The binder covers a largely helical surface of COP9 signalosome complex subunit 8, where a hydrophobic patch lies between an arginine-bearing turn and a loop with exposed backbone. All structures described here, and all gains and losses, are computational estimates rather than measurements.

Target sequence: MPVCVMMAELDEKLLLQFETQELEAPGGIATPQVYSQLLVLYLLHNDMNNARYLWKRIPQAIKTANPEMAAIWAVGQRIWQRDFPGIYSAIAAYQWSESILPVMEALRESTRRRAYGLVAQAYTSISAEDFAAFVGYSVEEAVKGVVSHGWQADPNTRMIMPQKPDPPPVSLVPNEQQLARLTDYVAFLEN

Starting binder, 64 residues: VPKFREGSPDASDFFFYLVKRSGKDYEEAKEELKELIKEYGDEYYLEHAEEFFDELKDIFDFDQ

Predicted complex (target, then binder):
Amino acid sequence: MPVCVMMAELDEKLLLQFETQELEAPGGIATPQVYSQLLVLYLLHNDMNNARYLWKRIPQAIKTANPEMAAIWAVGQRIWQRDFPGIYSAIAAYQWSESILPVMEALRESTRRRAYGLVAQAYTSISAEDFAAFVGYSVEEAVKGVVSHGWQADPNTRMIMPQKPDPPPVSLVPNEQQLARLTDYVAFLEN
Amino acid sequence: VPKFREGSPDASDFFFYLVKRSGKDYEEAKEELKELIKEYGDEYYLEHAEEFFDELKDIFDFDQ
Repeated sequence: MPVCVMMAELDEKLLLQFETQELEAPGGIATPQVYSQLLVLYLLHNDMNNARYLWKRIPQAIKTANPEMAAIWAVGQRIWQRDFPGIYSAIAAYQWSESILPVMEALRESTRRRAYGLVAQAYTSISAEDFAAFVGYSVEEAVKGVVSHGWQADPNTRMIMPQKPDPPPVSLVPNEQQLARLTDYVAFLEN
Repeated sequence: VPKFREGSPDASDFFFYLVKRSGKDYEEAKEELKELIKEYGDEYYLEHAEEFFDELKDIFDFDQ
């Protein structure tokens, strides 16, 4: 069983499990553990509206008593603000508990992958400094990474020239293919 | 100076990042976005300029 598939399936089950625990919580107040897991999972899915709504509904006493929860929200604030360097810094600045650390590592990598994709789609050229900030690497690491990815880097101008990604497959297909996709998580061939 | 691909709506996150990285306040960021849309935006960005300015305000007001 591939680890990536197991983690994706577990992630969906955990989110549903914690949402259910909050909905069923006596008096409408869940445990700090349920709130922290929901918050970080919403961030991982880039569901900033649900993350913001959750943060607003968590009782202040629980926020005050649980400093890790505020650290999770600090990461969310950076995501909302599009502060890419701040996302990586906020993830690195806190010593996460065993239950939160794996999700924060996944969030860091997901953010990095998204930043690569956004730069590839948006730019014909970008400074190596700006690109490195977006992907959370030193300039040297970022340049090595883009060269291995088939992009060009010009050391004289200090510019990176992203290659435009292949267009995504255009879906001309009705509901039947969508139903097949729902029944076969593992067979999605995009990586 | 970065060069954007023509007509990409995905560039809005990078427009806002560039503006915010400069350390500008909201009013300065708003003027920079206006100039970015004029200089680099296509007809799509001009037609949707209100949405981009609303998003910029939301970024600065997140923790209000």

The binder's N-terminal loop runs along target Ala122 to Ser125, its first helix sets Phe14 against the hydrophobic patch, and its third helix reaches target Trp73, Trp80 and Arg82. Each variant is made from the baseline, the best design so far. Substitutions are always in the binder, and the contact partners named for them are always in the target.

The first variant is R5V/D13M/F62A. Binder Arg5 hydrogen-bonds to the backbone of target Ala120, Tyr123 and Pro162, Asp13 forms a salt bridge with Arg82, and Phe62 rests against Trp73, Gln77 and Trp80. Predicted affinity is lower. The binder cannot be placed reliably, plausibly because hydrogen bonds, a charge pair and aromatic packing are removed together.

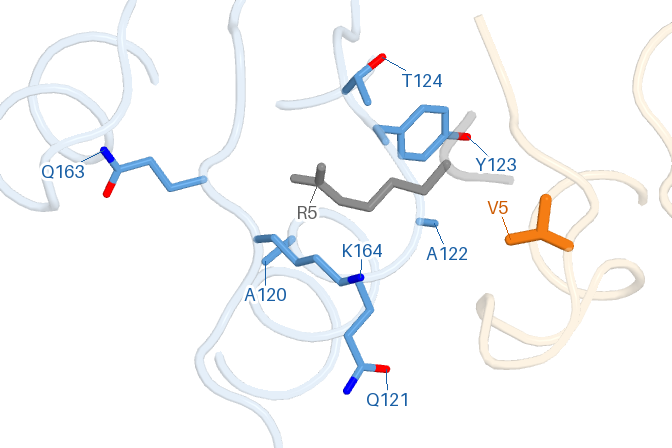
R5V beside target Ala120, Tyr123 and Lys164, with the old side chain gray, the new one orange and target residues blue. Dashes in these pictures mark polar contacts in a single prediction; the description keeps to bonds found in a majority of the models.

In S8Q/D13E/D58W, the outgoing Ser8 grazes target Gln121 and Ala122, Asp13 pairs with Arg82, and Asp58 hydrogen-bonds through its backbone to Trp80. The combination is computed to be unfavorable. No dependable binding mode emerges. All three side chains grow, so crowding is possible, but none can be singled out.

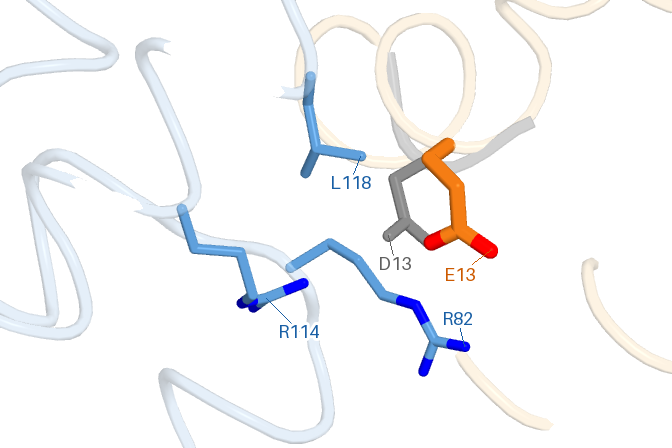
D13E with target Arg82, Arg114 and Leu118.

Next is D10E/L18Y/K20N/Q64N. Binder Asp10 touches target Leu118, Leu18 lightly brushes Tyr123 and Asp130, Lys20 lies against Gln81, and Gln64 has no lasting partner. The modelled interface improves greatly, and all four substitutions enter the baseline. Glu10 reaches Gln121 as well as Leu118, Tyr18 hydrogen-bonds to Tyr123, Asn20 bonds to the Gln81 backbone, and the Asn64 backbone bonds to Lys56. The binder also shifts, bringing its Phe16 and Tyr17 onto target Arg82 and its Phe62 onto target Met48, while its Arg21 loses a salt bridge to Asp130. The added hydrogen bonds and packing probably outweigh that loss, though the credit belongs to the set.

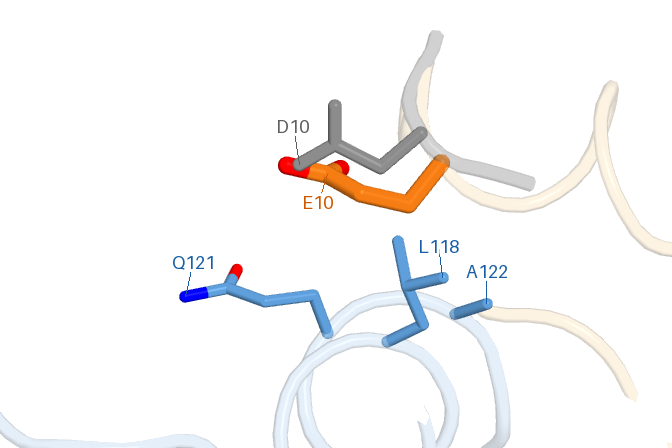
D10E near target Leu118, Gln121 and Ala122.

E10R/E55Q/I59M/N64R alters Glu10, which lies on target Leu118 and Gln121; Glu55, salt-bridged to Arg82; Ile59, against Trp80 and Arg82; and Asn64, bonded to Lys56. The variant is far inferior by the score. Arg10, Met59 and Arg64 keep their predecessors' contacts, and binder Arg5 gains a bond to the Gln163 backbone, but Gln55 disengages. The lost salt bridge is a likely cause, perhaps compounded by a more positive binder facing target Arg82.

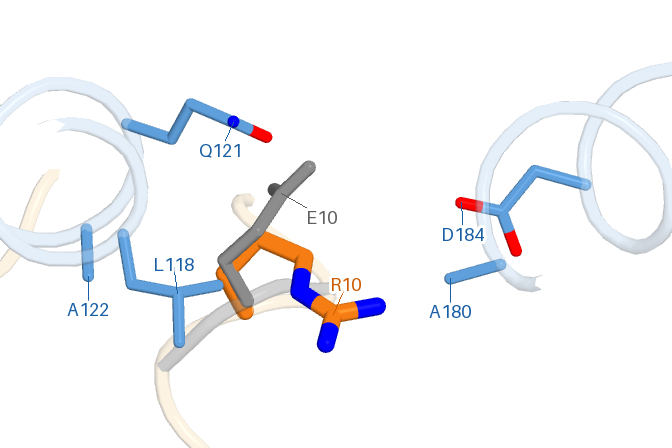
E10R among target Leu118, Gln121 and Asp184.

K3I/F4S/R5K/E10K centers on the N-terminal loop. The binder's Lys3 backbone pairs with target Thr124 and Ser125, Phe4 covers Ala122 and Tyr123, Arg5 bonds to the nearby backbone, and Glu10 meets Leu118 and Gln121. These substitutions are predicted to destabilize the complex severely. The binder's position becomes uncertain. Lysine keeps arginine's charge but probably cannot reproduce its branched hydrogen bonding, and serine offers little of a phenyl ring's surface.

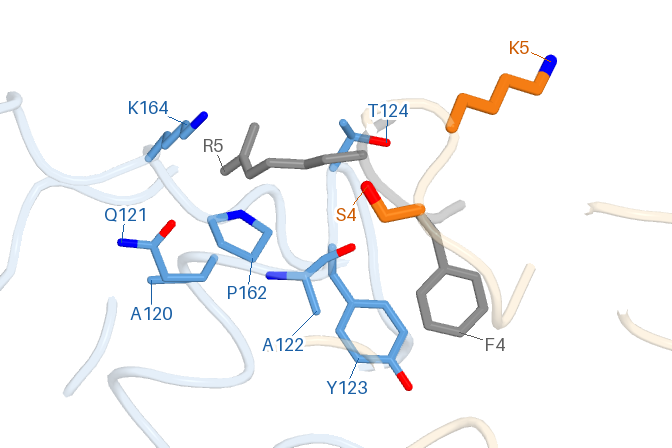
R5K and F4S beside target Ala120 to Thr124 and Pro162.

With V1E/Y18D/K38E, the residues replaced are Val1, at the edge of target Ser125 and Met159; Tyr18, hydrogen-bonded to Tyr123; and Lys38, outside the interface on the second helix. Predicted affinity is much lower. Glu1 settles against Met159 and Glu38 remains unengaged, while Asp18 has no stable contact. Aspartate is presumably too short to bridge the gap that tyrosine spans.

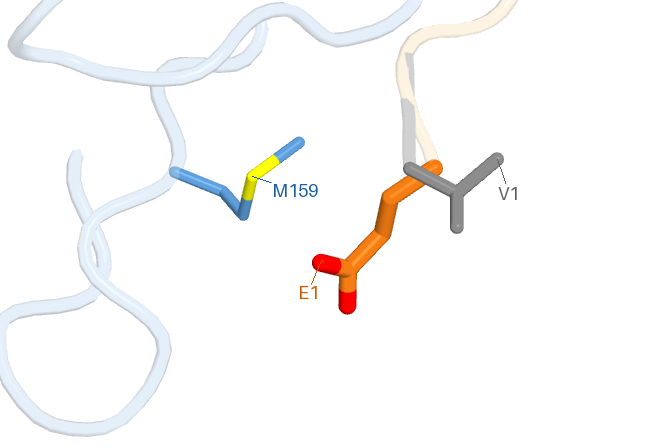
V1E next to target Met159.

V1L/P2N/F14A/F62L changes the peripheral Val1, Pro2 on target Tyr123, and two aromatic residues. Binder Phe14 nestles among Phe84, Leu118, Val119, Ala122, Tyr123 and Phe134, while Phe62 contacts target Met48, Arg52, Trp73, Gln77 and Trp80. The modelled interface deteriorates sharply. There is no trustworthy arrangement to inspect, but removing both rings would be expected to leave two largely nonpolar sites underfilled.

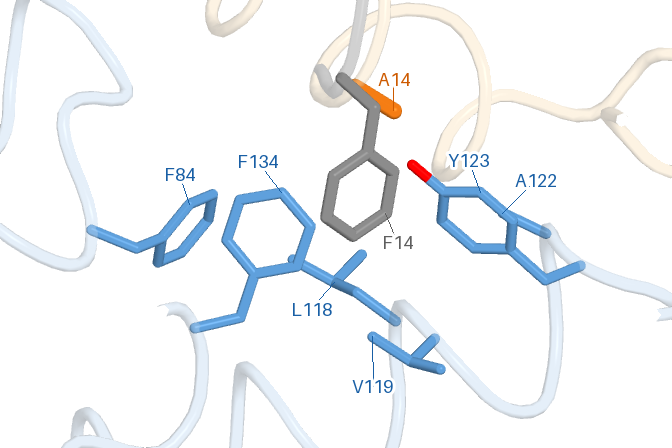
F14A amid target Phe84, Leu118, Val119, Tyr123 and Phe134.

In K3Y/F4I/E10L, the affected contacts are those of Lys3 with target Thr124 and Ser125, Phe4 with Ala122 and Tyr123, and Glu10 with Leu118 and Gln121. The result is computed to be highly unfavorable, and the binding geometry is unresolved. Backbone pairing need not depend on lysine itself, but a branched isoleucine next door may disturb it, and leucine may suit the polar Gln121 less well than glutamate does.

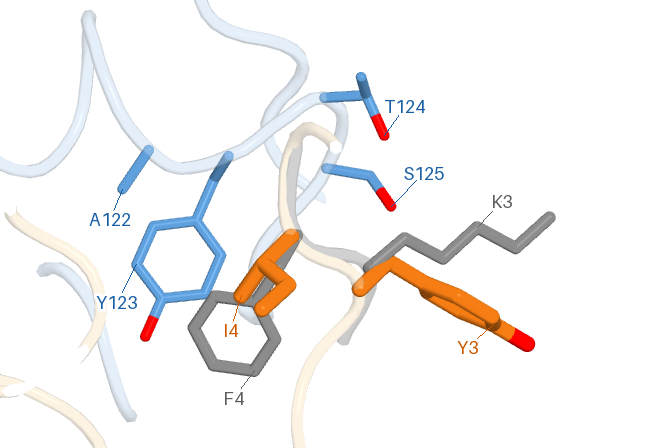
K3Y and F4I along target Ala122 to Ser125.

R5H/F14V/F16Q/N20V replaces Arg5 at the target loop, Phe14 in the hydrophobic patch, Phe16 against Arg82 and Asn20 at the Gln81 backbone. By the score, this variant is markedly inferior. It has no well-defined placement. Histidine lacks arginine's reach, and valine can neither fill a ring's space nor hydrogen-bond through its side chain, so several attachments probably weaken at once.

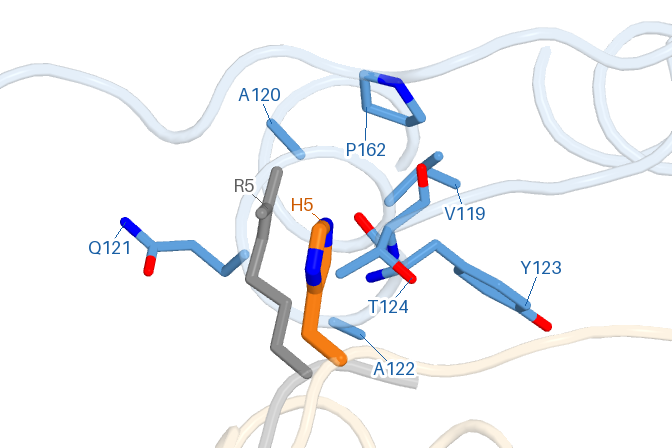
R5H facing target Ala120, Tyr123 and Pro162.

D13W/I59L/N64D involves Asp13, paired with target Arg82; Ile59, on Trp80 and Arg82; and Asn64, bonded to Lys56. It is predicted to destabilize the complex strongly. Trp13 spreads over Arg82, Phe84 and Leu118 but forms no salt bridge. Leu59 holds Trp80, adding a backbone hydrogen bond, yet leaves Arg82, and Asp64 only skims Lys56. Extra nonpolar contact apparently cannot repay the losses at these basic target residues.

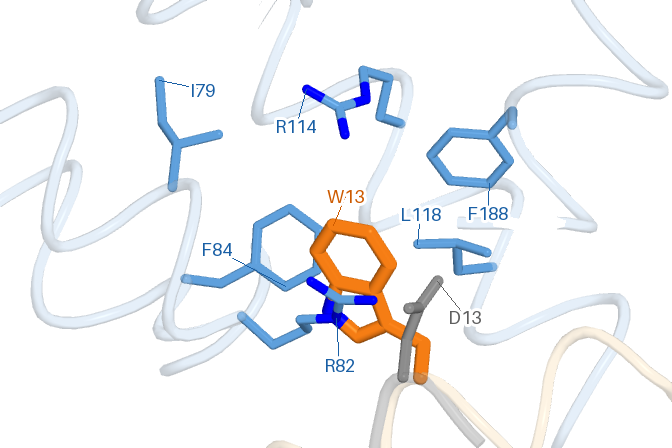
D13W among target Arg82, Phe84 and Leu118.

Of the residues changed in S12K/F14L/D42N/Y45L, only Phe14, in the hydrophobic patch, steadily contacts the target in this baseline. Predicted affinity falls a long way, and the model settles on no clear binding mode. This suggests that hydrophobicity alone is insufficient at position 14 and that the ring's size and flatness matter, although the other substitutions could affect the binder's fold or placement.

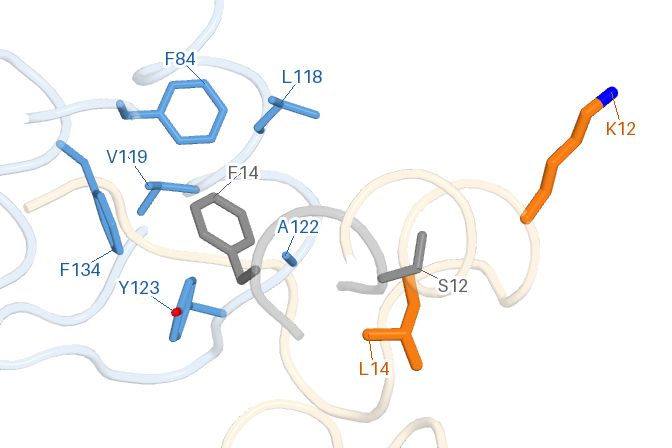
F14L and S12K with target Phe84, Leu118, Tyr123 and Phe134.

P2A/S8N/E10D acts on Pro2, against target Tyr123; Ser8, now bonded to the Gln121 backbone; and Glu10, across Leu118 and Gln121. The modelled interface deteriorates substantially. Ala2 and Asn8 preserve their contacts and binder Tyr18 gains one with Phe134, but Asp10 loses Leu118. Shorter reach and a more flexible loop without proline may both contribute, though such modest contact changes do not fully explain the drop.

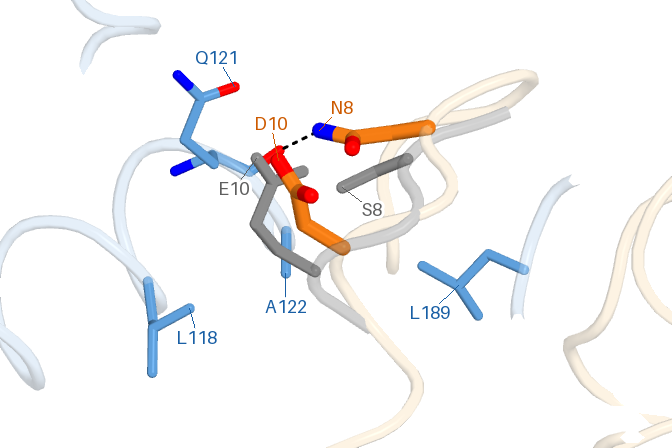
E10D and S8N near target Leu118, Gln121 and Ala122.

In D13E/Y18E/D42L/N64Q, the original Asp13 pairs with target Arg82, Tyr18 bonds to Tyr123, Asp42 has no regular partner, and Asn64 bonds to Lys56. The variant is inferior by the score. Glu13 retains the salt bridge and adds contact with Leu118, whereas Glu18 detaches and Gln64 merely brushes target Arg52 and Lys56. The missing hydrogen bonds seem the likelier source of the penalty.

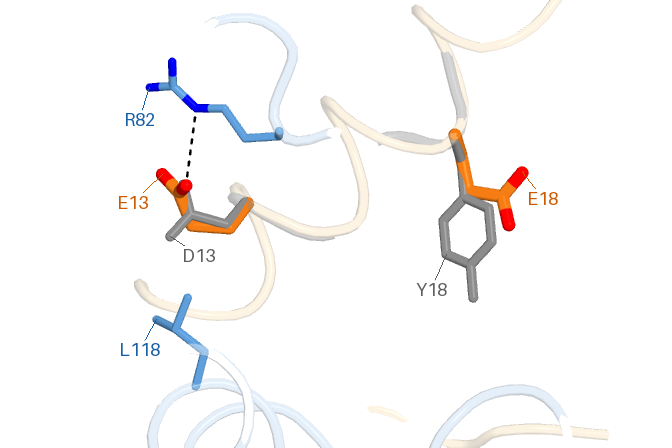
D13E and Y18E with target Arg82 and Leu118.

A11G/D13N/D61P/F62I spans two helices. Binder Ala11 grazes target Ala122, Asp13 pairs with Arg82, the Asp61 and Phe62 backbones bond to Arg52, and the Phe62 ring occupies the site around Trp73 and Trp80. The change is computed to be very unfavorable. Gly11 still grazes Ala122, Asn13 trades the salt bridge for a hydrogen bond, Pro61 makes only faint contact, and Ile62 leaves the target. Binder Tyr17 also loses Arg82 and Asp83. Proline may distort the end of the third helix, compounding the loss of the ring and the charge.

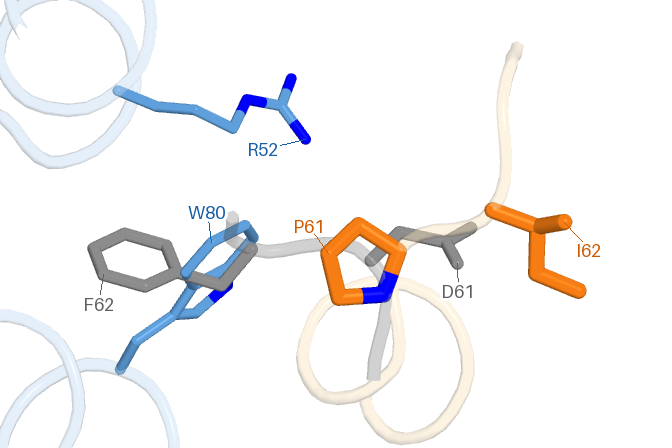
F62I and D61P beside target Arg52 and Trp80.

V1E/P2A/Y18P/N20K replaces Val1 near target Met159, Pro2 and Tyr18 at Tyr123, and Asn20 at Gln81. Predicted affinity is far lower, with no reliable docking geometry. Proline at position 18 removes the hydrogen-bonding hydroxyl and probably disrupts the helix that carries binder Phe14.

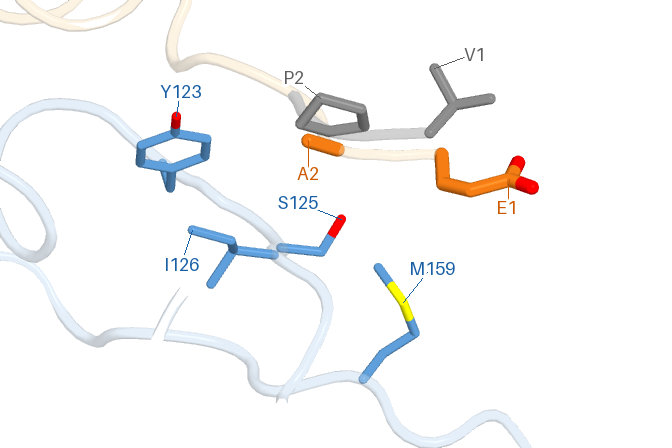
P2A and V1E near target Tyr123, Ser125 and Met159.

For E10M/F16D/I59L/D63H, the existing contacts are Glu10 with target Leu118 and Gln121, Phe16 with Arg82, Ile59 with Trp80 and Arg82, and hydrogen bonds from Asp63 to Trp73 and Gln77. The set is predicted to destabilize the complex greatly. New contacts cannot be assigned with confidence. One reading is that Arg82 needs nonpolar cover as well as countercharge, though changes at the other sites could matter equally.

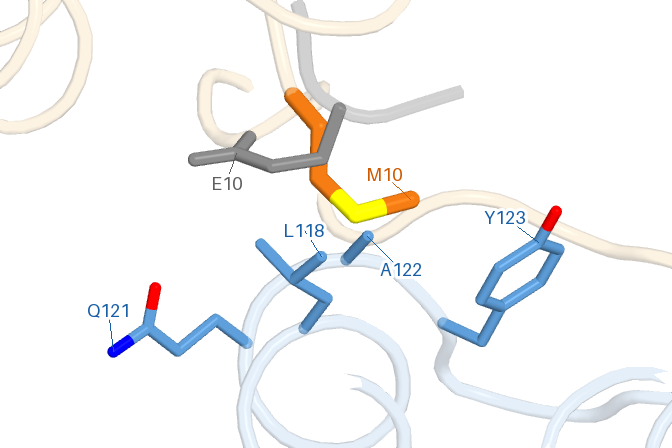
E10M against target Leu118 and Gln121 to Tyr123.

F4G/R5V/F16V/I59L changes Phe4 and Arg5, which grip the target loop around Tyr123, along with Phe16 and Ile59, which flank Arg82. The variant proves far inferior by the score, and its position on the target is indeterminate. Glycine probably loosens the binder's loop, while valine cannot supply arginine's side-chain hydrogen bonds.

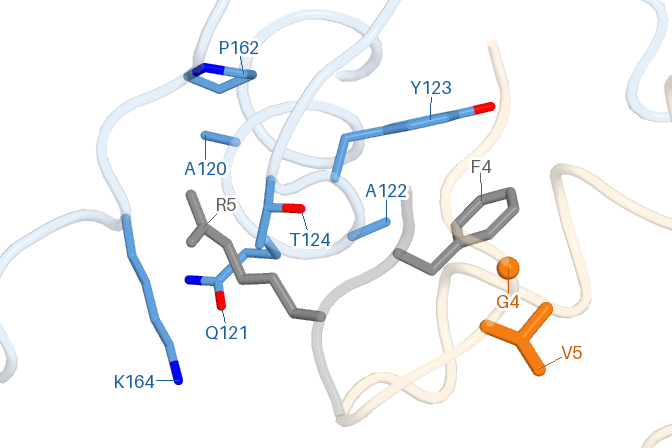
R5V and F4G beside target Ala122, Tyr123 and Pro162.

In V1P/D13E/D54E, the outgoing Val1 skims target Ser125 and Met159, Asp13 pairs with Arg82, and Asp54 has no persistent contact. Predicted affinity is higher, and the variant becomes the baseline. Pro1 and Glu54 show the same contact pattern as their predecessors, while Glu13 keeps the salt bridge and also reaches Leu118. Its extra methylene is a plausible source of the gain. However, D13E is never tested alone and also appears in two inferior variants, where its companions may mask a benefit.

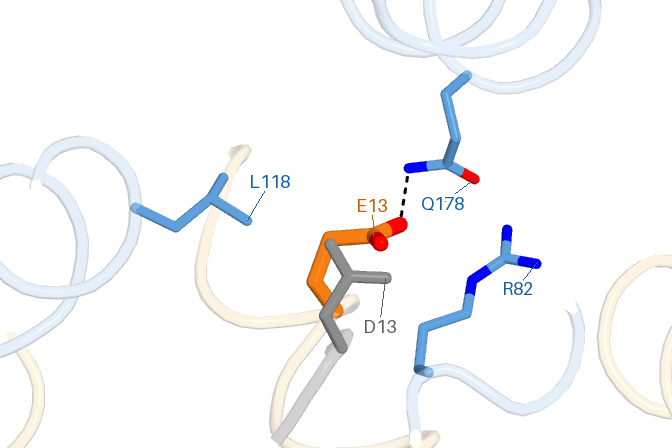
D13E with target Arg82, Leu118 and Gln178.

This design is the best overall, far superior to the start by the score, and carries V1P/D10E/D13E/L18Y/K20N/D54E/Q64N.

Final sequence: PPKFREGSPEASEFFFYYVNRSGKDYEEAKEELKELIKEYGDEYYLEHAEEFFEELKDIFDFDN

Its interface is modelled with confidence and also takes in the target's C-terminal helix. There, binder Pro9, Asp42, Tyr44 and Tyr45 meet target Tyr185, binder Tyr44, Glu47 and His48 meet Phe188, and binder Phe52 and Glu55 engage Arg181. No variant isolates the value of these contacts.

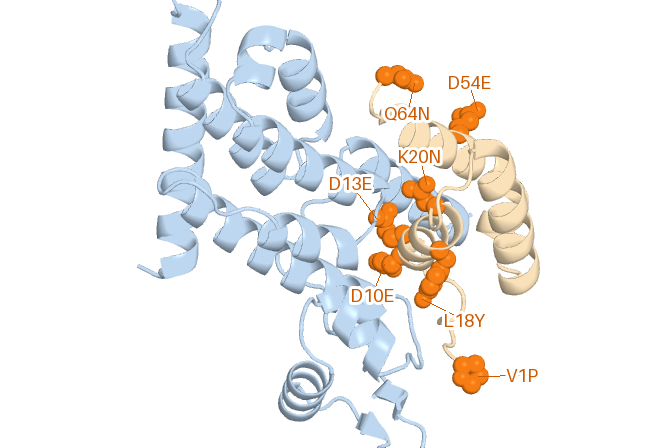
The final complex, with the target pale blue, the binder pale orange and side chains that differ from the start as orange spheres.

The predictions favor a binder with two aromatic anchors: Phe14 in the patch formed by target Leu118, Val119, Tyr123 and Phe134, and Phe62 beside target Trp73 and Trp80. They favor an N-terminal loop that pairs its backbone with target Thr124 and Ser125, holds Pro2 and Phe4 against Tyr123, and offers Arg5 to the target's backbone oxygens. Target Arg82 appears best served by acids at binder positions 13 and 55, with packing from Phe16, Tyr17 and Ile59. Around these, the preferred design has glutamates at 10 and 13 reaching target Leu118, tyrosine at 18 bonding to Tyr123, and asparagines at 20 and 64 engaging Gln81 and Lys56.

Because every variant combines substitutions, each single-position preference remains an inference. Taken together, the predictions argue against shrinking the aromatic anchors, replacing binder Arg5 or Tyr18, neutralizing the acids that face target Arg82, and putting proline into the contacting stretches of the helices.